Q: What is the target?

A: A DUF2141 domain-containing protein from Maribacter, possibly just one domain of it. The site combines an exposed strand edge, a hydrophobic sheet face and neighbouring loops.

Q: The target sequence is: MFNPMKCLFTMVGIFWFSLGMAQTAAMGTIELEITGMENDEGQMLIGLYNSEEGWLLKPYKGAFGKIANGVATVIFRDVPEGVYAISVFHDKDNDGKLNRLFGLPTERFGASNNAPSKFGPPKWRDAKFHLLGGTLKHSIQIH

The starting 72-residue minibinder is: QEENYLVFDMNDPEVREAAREYLREEYGEGYDTLEEVARAAGYFGPVEMSKDANKLREKIERALKKKKEREQ

Predicted structure:
Amino acid sequence: MFNPMKCLFTMVGIFWFSLGMAQTAAMGTIELEITGMENDEGQMLIGLYNSEEGWLLKPYKGAFGKIANGVATVIFRDVPEGVYAISVFHDKDNDGKLNRLFGLPTERFGASNNAPSKFGPPKWRDAKFHLLGGTLKHSIQIH
Amino acid sequence: QEENYLVFDMNDPEVREAAREYLREEYGEGYDTLEEVARAAGYFGPVEMSKDANKLREKIERALKKKKEREQ
């Protein structure tokens, strides 16, 4: 009826659960401002990435942003503390055949920290930033 | 609630289904996720979506609106 192994497992489980709840990361907000678009036509396509493995392939969150007066603003709320990177692309309505001769086009594309893309797609190590609790303001300028 | 932007979670089941519907309309039965398209195109999931980004945005927006109406 009373199993010592069940009791031990239960006590350990309760302890971990309590510690896990106490260790829940604070939530932060990322206020993204994007500039450098050629015009206000179309919209911005935005990816928020939470891993190197998913960089430029599988965002944690996506966004569409309107452009007004040369600026697009997107707010990512309730984002757990951690390491992130952002990609942005100005979709100007289907004229956008990407020039793939040199990888990611440097025009209409941007990355967090304005990570360079002169010699190919921007690297996770250059684009990544750490989000803590509170609000992080991040600016990306595309060309 | 309309804002100047739409944010969505890539793992939200409603978003995944909306994206799957979009992908079937644009690429047929070859893709179930936006990541699969990005990998096939070399990267740049947003680039492949930009081919008809308004359609994708509208499907996601509609799906999230329906979800919100069901939930309180």
């Amino acid at each position: 009826m009373f199993n010592p192994m069940k009791c031990l497992f239960t006590m350990v489980g309760i302890f971990w659960f309590s510690l896990g709840m106490a260790q829940t990361a604070a939530m932060g907000t990322i206020e993204l401002e994007i500039t450098g678009m050629e015009n206000d036509e179309g919209q911005m396509l935005i990816g928020l990435y939470n891993s190197e493995e998913g960089w430029l392939l599988k965002p944690y969150k996506g966004a569409f942003g309107k452009i007004a007066n040369g600026v697009a603003t997107v707010i990512f709320r309730d984002v757990p503390e951690g390491v992130y990177a952002i990609s942005v692309f100005h979709d100007k309505d289907n004229d956008g055949k990407l020039n793939r001769l040199f990888g990611l086009p440097t025009e209409r594309f941007g990355a967090s920290n304005n990570a360079p893309s002169k010699f190919g797609p921007p690297k996770w190590r250059d684009a990544k930033f750490h989000l803590l609790g509170g609000t992080l303001k991040h600016s990306i300028q595309i060309h | 609630q309309e804002e100047n932007y739409l944010v969505f979670d890539m793992n939200d089941p409603e978003v995944r289904e909306a994206a799957r519907e979009y992908l079937r309309e644009e690429y047929g039965e070859g893709y179930d996720t936006l990541e699969e398209v990005a990998r096939a195109a070399g990267y740049f999931g947003p680039v492949e979506m930009s081919k008809d980004a308004n359609k994708l945005r509208e499907k996601i927006e509609r799906a999230l609106k329906k979800k919100k109406e069901r939930e309180q």

How are mutations judged?

A: Each round is compared with the reference, the best design so far. All structures and binding effects are computed, not measured.

Q: Take L6F/R57V. Binder Leu6 pairs its backbone with target Phe64; binder Arg57 touches that ring and hydrogen-bonds to target Gln43. Is the variant affinity-enhancing, affinity-reducing or neutral?

A: Affinity-reducing, by prediction. Phe6 keeps the pairing, and both new side chains touch Phe64. Valine cannot hydrogen-bond to Gln43, a loss the extra packing may not repay.

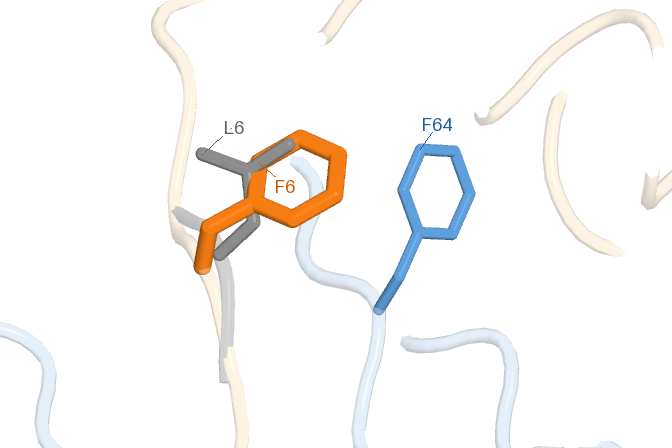
L6F beside target Phe64, with the old side chain gray, the new one orange and target residues blue. Only one of the repeated predictions is pictured each time, with dashes for its possible hydrogen bonds; the text follows the consensus of the predictions, so the two can differ.

Q: Binder Phe8 pairs with target Gly62 and covers Gly62 through Phe64; binder Ser50 has no steady contact. Would F8R/S50L hold more firmly?

A: No, far less firmly in the model, with no reliable placement. Arginine probably suits this flat, nonpolar patch poorly, though Leu50 may contribute.

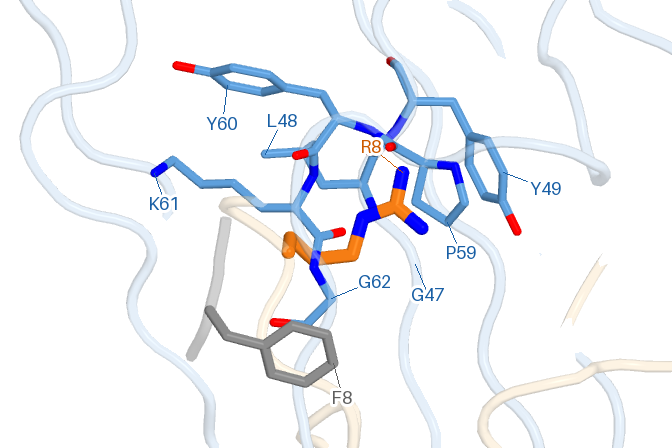
F8R laid onto the earlier pose, near target Tyr60, Lys61 and Gly62.

Q: Binder Glu3 has no lasting partner, and Ala38 rests on target Leu57. Is E3L/A38V enhancing, neutral or detrimental?

A: Detrimental, as computed. Leu3 grazes target Lys66, Val38 only brushes target Leu56, and binder Glu48 loses its salt bridge to target Arg100. Branched valine may fit less snugly than alanine.

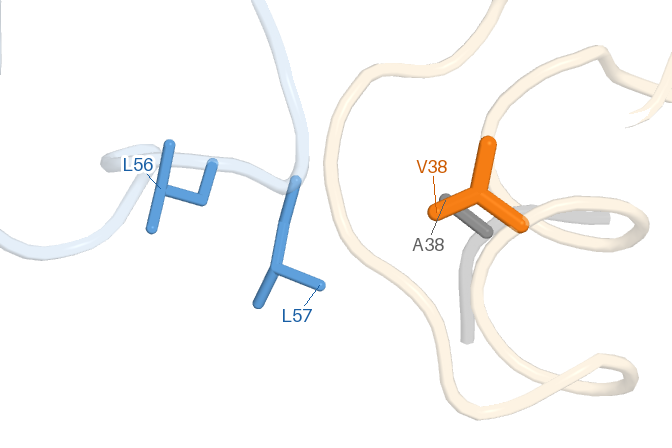
A38V near target Leu56 and Leu57.

Q: Binder Met10 lies along target Pro59 through Lys61, pairing with Tyr60; binder Ile60 skims target Phe64. Is M10D/I60K bad news for binding?

A: Yes, predicted binding suffers badly, and no dependable pose emerges. Both mutations put charge on hydrophobic positions, plausibly disrupting packing or the binder's fold.

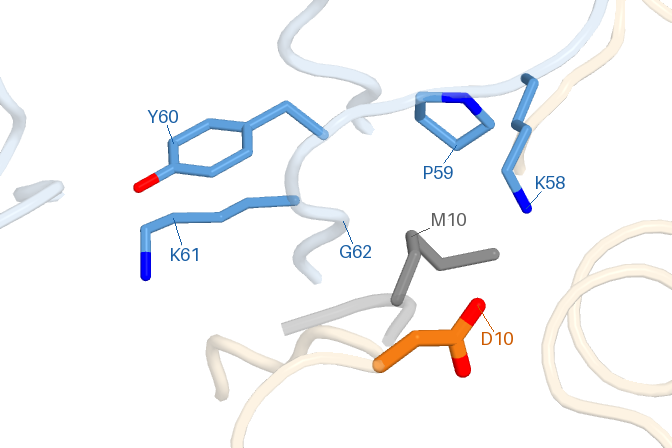
M10D near target Pro59, Tyr60 and Lys61.

Q: Binder Asp9 lightly touches target Tyr60 and Lys61, while binder Ala53 sits against target Leu45. How would you classify D9I/A53V?

A: Strongly affinity-reducing in the prediction, leaving the pose uncertain. Isoleucine removes a negative charge near Lys61, and valine may crowd Leu45; either could matter.

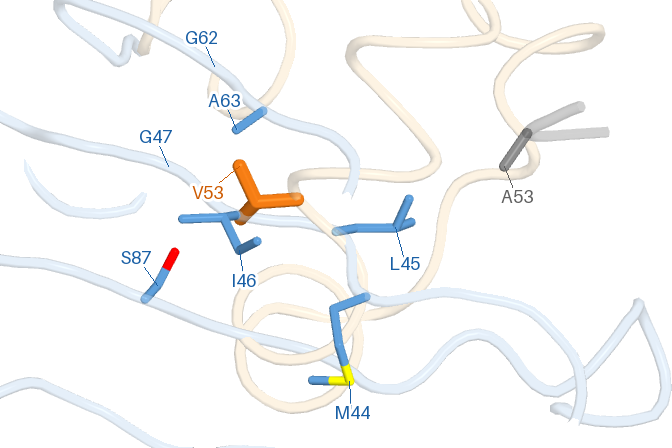
A53V laid onto the earlier pose, near target Leu45, Gly62 and Ala63.

Q: With E3I/A41I replacing the binder's unengaged Glu3 and its Ala41, which grazes target Arg100, would the grip tighten?

A: No, it is predicted to loosen. The binder shifts, Ile3 brushes target Lys66, Ile41 brushes target Leu45, and binder Tyr5 loses its hydrogen bond to target Arg77. Neither isoleucine appears to find useful packing.

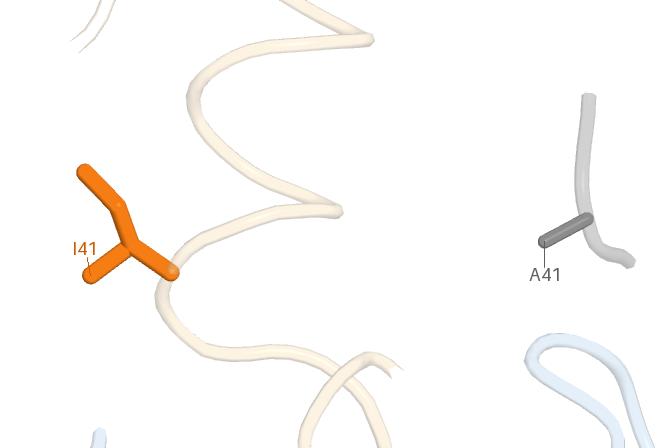
A41I, with the old binder laid onto the new pose and no target residue close enough to draw.

Q: Binder Glu35 leans on target Lys58, and binder Ser50 lacks a steady partner. What is the effect of E35S/S50F?

A: Detrimental in the model. The pose moves, Ser35 disengages and Phe50 scarcely reaches target Leu45. Binder Ile60 gains target Phe64, but the Glu48 salt bridge goes. Serine may be too short to reach Lys58.

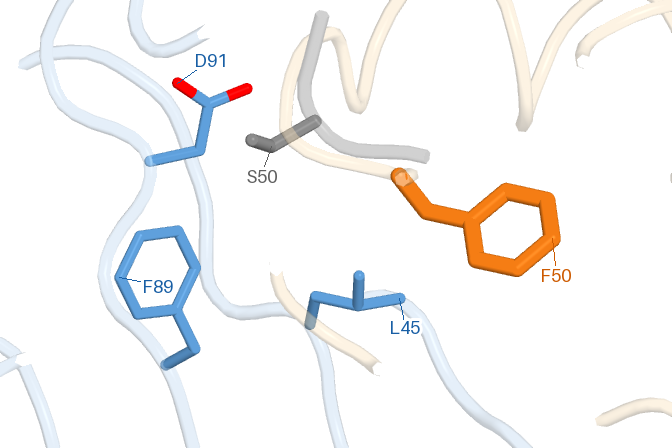
S50F near target Leu45, Phe89 and Asp91.

Q: Binder Tyr5 covers target Val74 and Ile75 and hydrogen-bonds to Arg77; binder Arg57 meets target Gln43 and Phe64. Does Y5R/R57H spell trouble?

A: Yes, serious trouble by prediction, with no trustworthy pose. Arg5 trades aromatic packing for likely repulsion from Arg77, and His57 may fall short of Gln43.

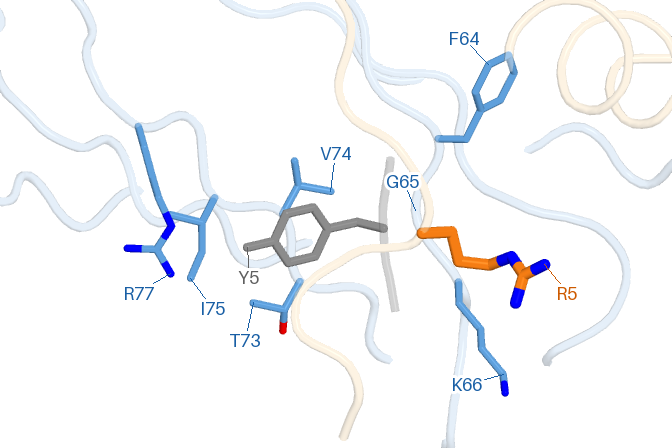
Y5R near target Val74, Ile75 and Arg77.

Q: Binder Tyr43 contacts target Leu56 and Leu104, and binder Arg57 still meets target Gln43 and Phe64. Which class does Y43L/R57M fall into?

A: Predicted affinity-reducing. Leu43 moves to target Leu98, Met57 keeps only Phe64, and the Glu48 salt bridge disappears. Every Arg57 replacement has fared worse, suggesting that a long polar side chain helps, though none comes alone.

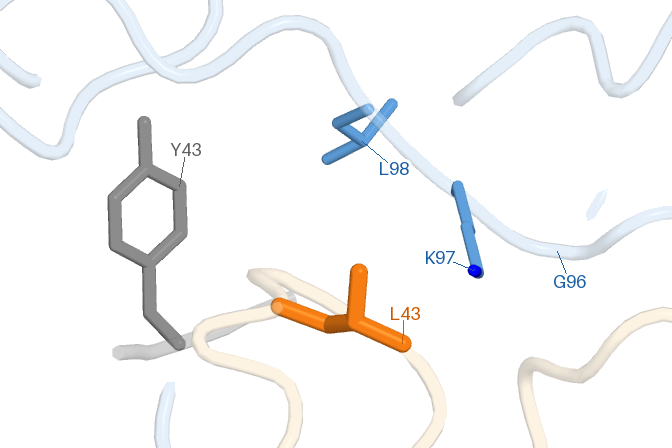
Y43L near target Gly96, Lys97 and Leu98, with the old binder laid onto the new pose.

Q: Binder Glu3 is unengaged; Phe44 touches target Leu104 and Pro105 and makes a backbone hydrogen bond with target Leu56. Would E3P/F44Y bind more firmly?

A: Yes, more firmly as modelled, so it becomes the reference. Tyr44 settles against target Phe109 and Pro121, Pro3 has no steady contact, and binder Tyr5 loses its bond to target Arg77. Tyrosine's ring and hydroxyl may suit a partly exposed pocket, or proline may stiffen the tail.

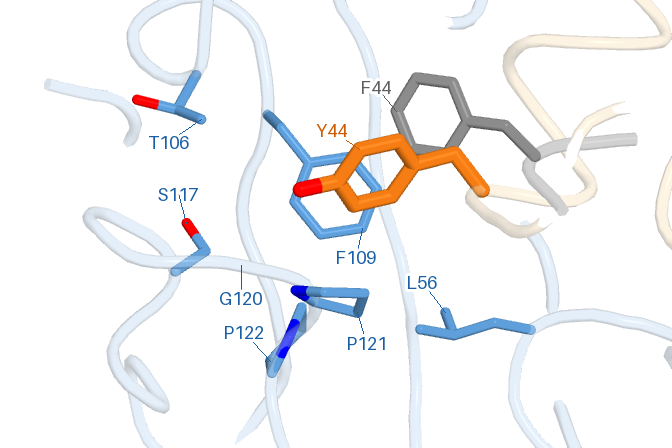
F44Y near target Leu56, Phe109 and Pro121.

Q: Binder Tyr43 now rests on target Pro121, and binder Met49 grazes target Leu45. Does Y43V/M49L enhance affinity, harm it or neither?

A: It is expected to harm it greatly. Val43 meets target Arg100, Leu49 skims target Gly96, and binder Ala38 and Arg39 leave target Leu57. As with leucine, position 43 may miss its broad ring.

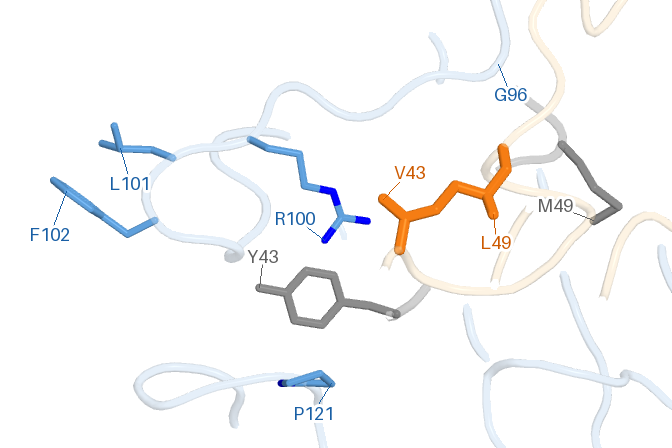
Y43V/M49L near target Gly96, Arg100 and Pro121.

Q: Binder Tyr27 stays off the target, while binder Leu56 presses on target Phe64. Is Y27I/L56M bad news?

A: Yes, computed binding drops sharply. Ile27 remains uninvolved and Met56 still touches Phe64, so the contacts don't explain it.

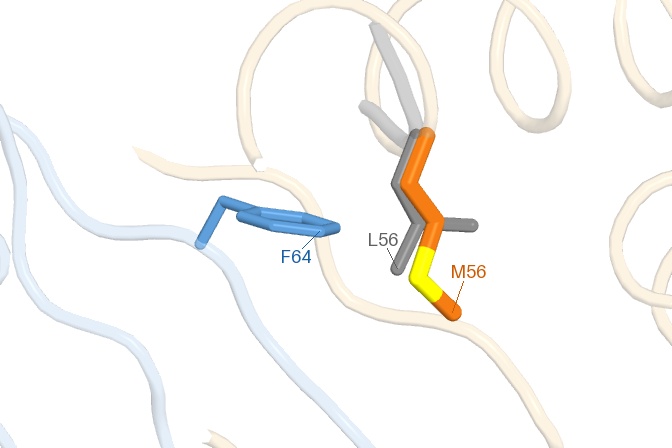
L56M beside target Phe64.

Q: Binder Leu6 pairs with target Phe64, and binder Glu35 touches target Lys58. How does L6R/E35K classify?

A: Heavily affinity-reducing, by prediction. Arg6 keeps the pairing, but Lys35 detaches, the pose shifts, and packing on target Leu57, Phe89 and Phe109 is lost. Lysine may be repelled by Lys58; the serine result also hints that glutamate fits here.

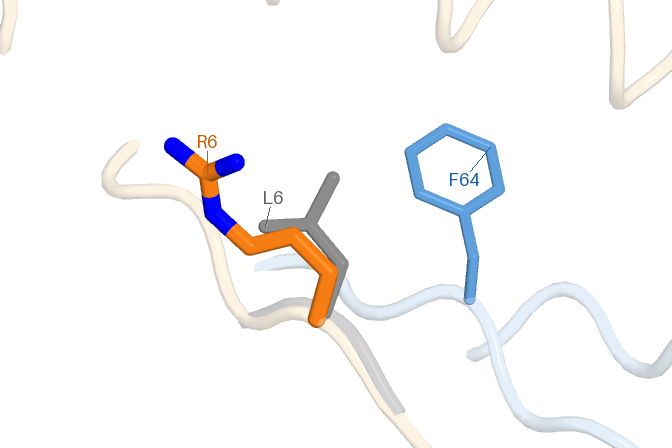
L6R beside target Phe64.

Q: Binder Val7 meets target Phe76, and Phe8 covers target Gly62 through Phe64. Would V7A/F8R strengthen the hold?

A: No, the modelled hold is far weaker, without a credible pose. Both Arg8 variants behave this way, suggesting the ring matters, although alanine also removes bulk beside Phe76.

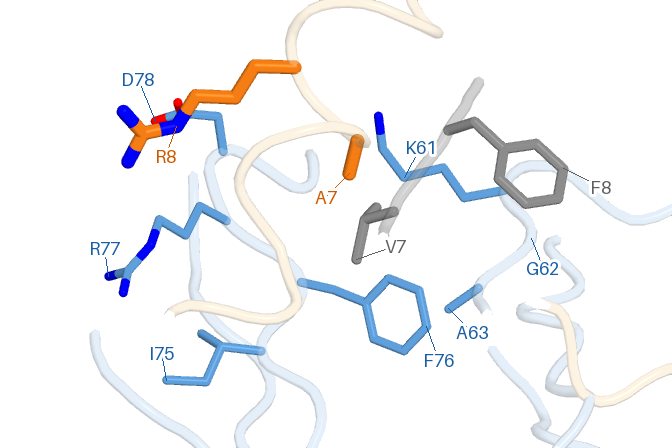
V7A/F8R laid onto the earlier pose, near target Gly62, Ala63 and Phe76.

Q: Neither binder Leu34 nor Glu48 steadily touches the target in this reference. Is L34F/E48P enhancing, neutral or detrimental?

A: Enhancing, as predicted, and it becomes the reference. Phe34 brushes target Leu57, and Pro48 has no steady partner. Binder Glu2 gains a salt bridge to target Lys66, Glu35 reaches target Leu57, and Tyr43 meets target Arg100. The benefit may be indirect, with proline bracing the loop or phenylalanine seating the helix.

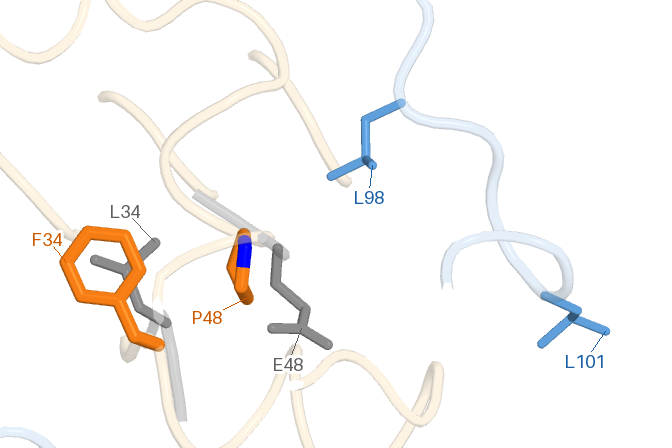
L34F/E48P near target Leu98 and Leu101.

Q: Binder Arg39 lies against target Leu57, and binder Ala40 has no regular contact. Is R39I/A40P a problem for binding?

A: Yes, a large one in the prediction. Ile39 hardly reaches Leu57 and Pro40 stays unengaged. The binder shifts, losing contacts at its Glu2, Ala38 and Tyr43. Proline probably distorts the helix.

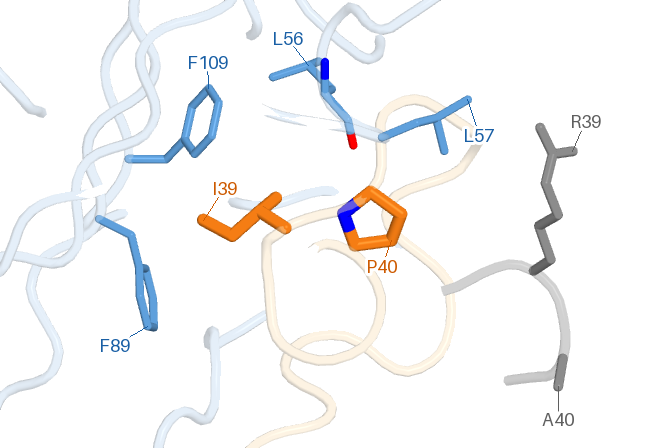
R39I/A40P near target Leu56 and Leu57, with the old binder laid onto the new pose.

Q: A40F/K51L changes the binder's unengaged Ala40 again, plus Lys51, which grazes target Gly96. What class is it?

A: Sharply affinity-reducing, as computed. Phe40 packs against target Leu45, Gly62 and Phe64, and Leu51 skims target Asp95 and Gly96. But the pose shifts, breaking contacts with target Leu57, Lys58 and Lys66. The ring may wedge the binder out of position.

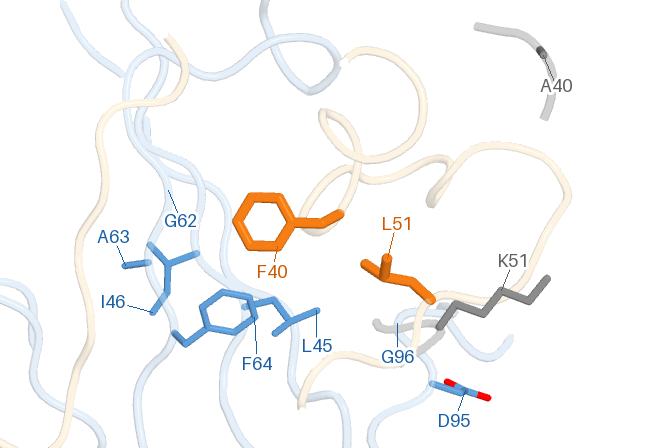
A40F/K51L near target Leu45, Phe64 and Gly96.

Q: Binder Ser50 now nestles against target Phe89 and Asp91, and Ala53 against target Leu45. Would S50K/A53L hold tighter?

A: No, predicted binding is much looser. Lys50 only brushes target Asn94 through Gly96, while Leu53 touches Leu45 and Asp91. The binder's loop contacts rearrange, with Tyr44 leaving target Leu104 and Pro121. Every enlargement at 50 or 53 has lost ground, suggesting limited room.

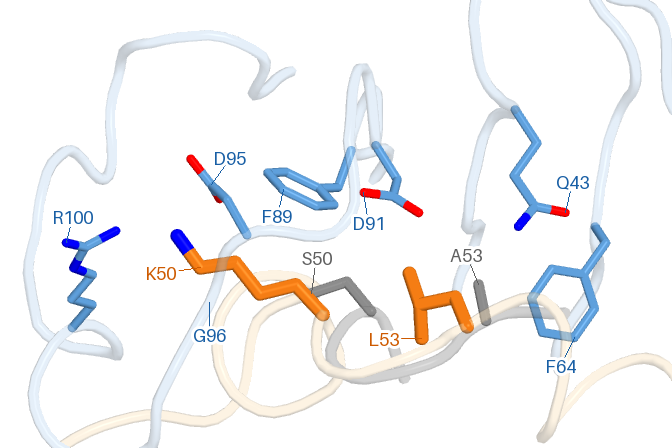
S50K/A53L near target Phe89, Asp91 and Gly96.

Q: Binder Asp9 now forms a salt bridge with target Lys61, and binder Lys51 skims target Gly96. What effect does D9E/K51M have?

A: A strongly detrimental one in the model. Glu9 keeps the bridge and adds packing, Met51 forms a backbone hydrogen bond with Gly96, and binder Ala53 and Ile60 gain contacts. Yet the pose shifts, and losses at target Lys66, Arg100 and Leu104 apparently outweigh those gains.

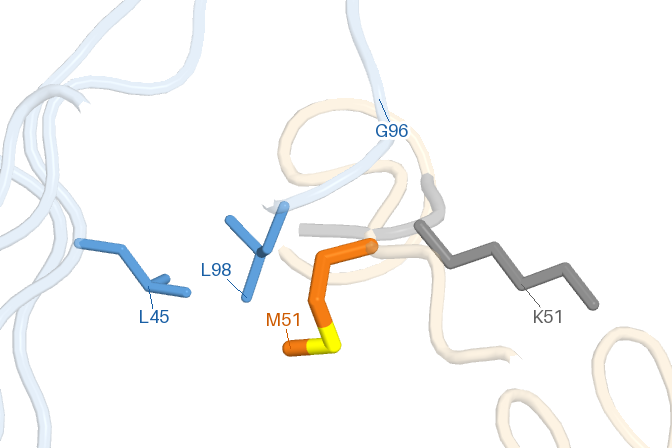
K51M near target Leu45, Gly96 and Leu98.

Q: Which design is best overall?

A: The one carrying E3P/L34F/F44Y/E48P, with a confidently modelled interface and far better predicted binding than the start: QEPNYLVFDMNDPEVREAAREYLREEYGEGYDTFEEVARAAGYYGPVPMSKDANKLREKIERALKKKKEREQ

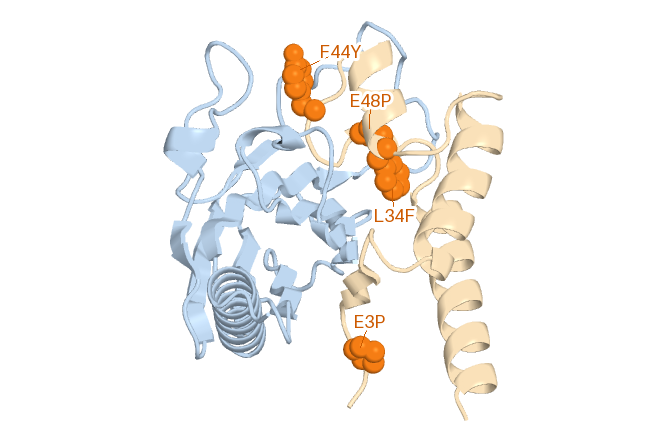
The final complex, target pale blue and binder pale orange, with changed side chains as orange spheres.

Q: What does this target want from a binder?

A: The predictions favor a strand, binder residues 4 to 10, paired along target Tyr60 to Lys66. It carries aromatic Tyr5 and Phe8, hydrophobic Val7 and Met10, and acidic Glu2 and Asp9 facing target lysines.

Binder Glu35, Ala38 and Arg39 cradle target Leu57. Aromatic Tyr43 and Tyr44 engage the target's loops, while Pro46 and Val47 cover target Phe89. Small side chains suit binder positions 40, 50 and 53, and binder Leu56 and Arg57 rest on target Phe64. Loop prolines at 3 and 48 accompany the improvements.

The predictions disfavor charge on the strand's hydrophobic positions, proline at helical position 40, and bulk that gains local contacts while displacing the binder. Since mutations come in pairs, each single-position preference remains an inference.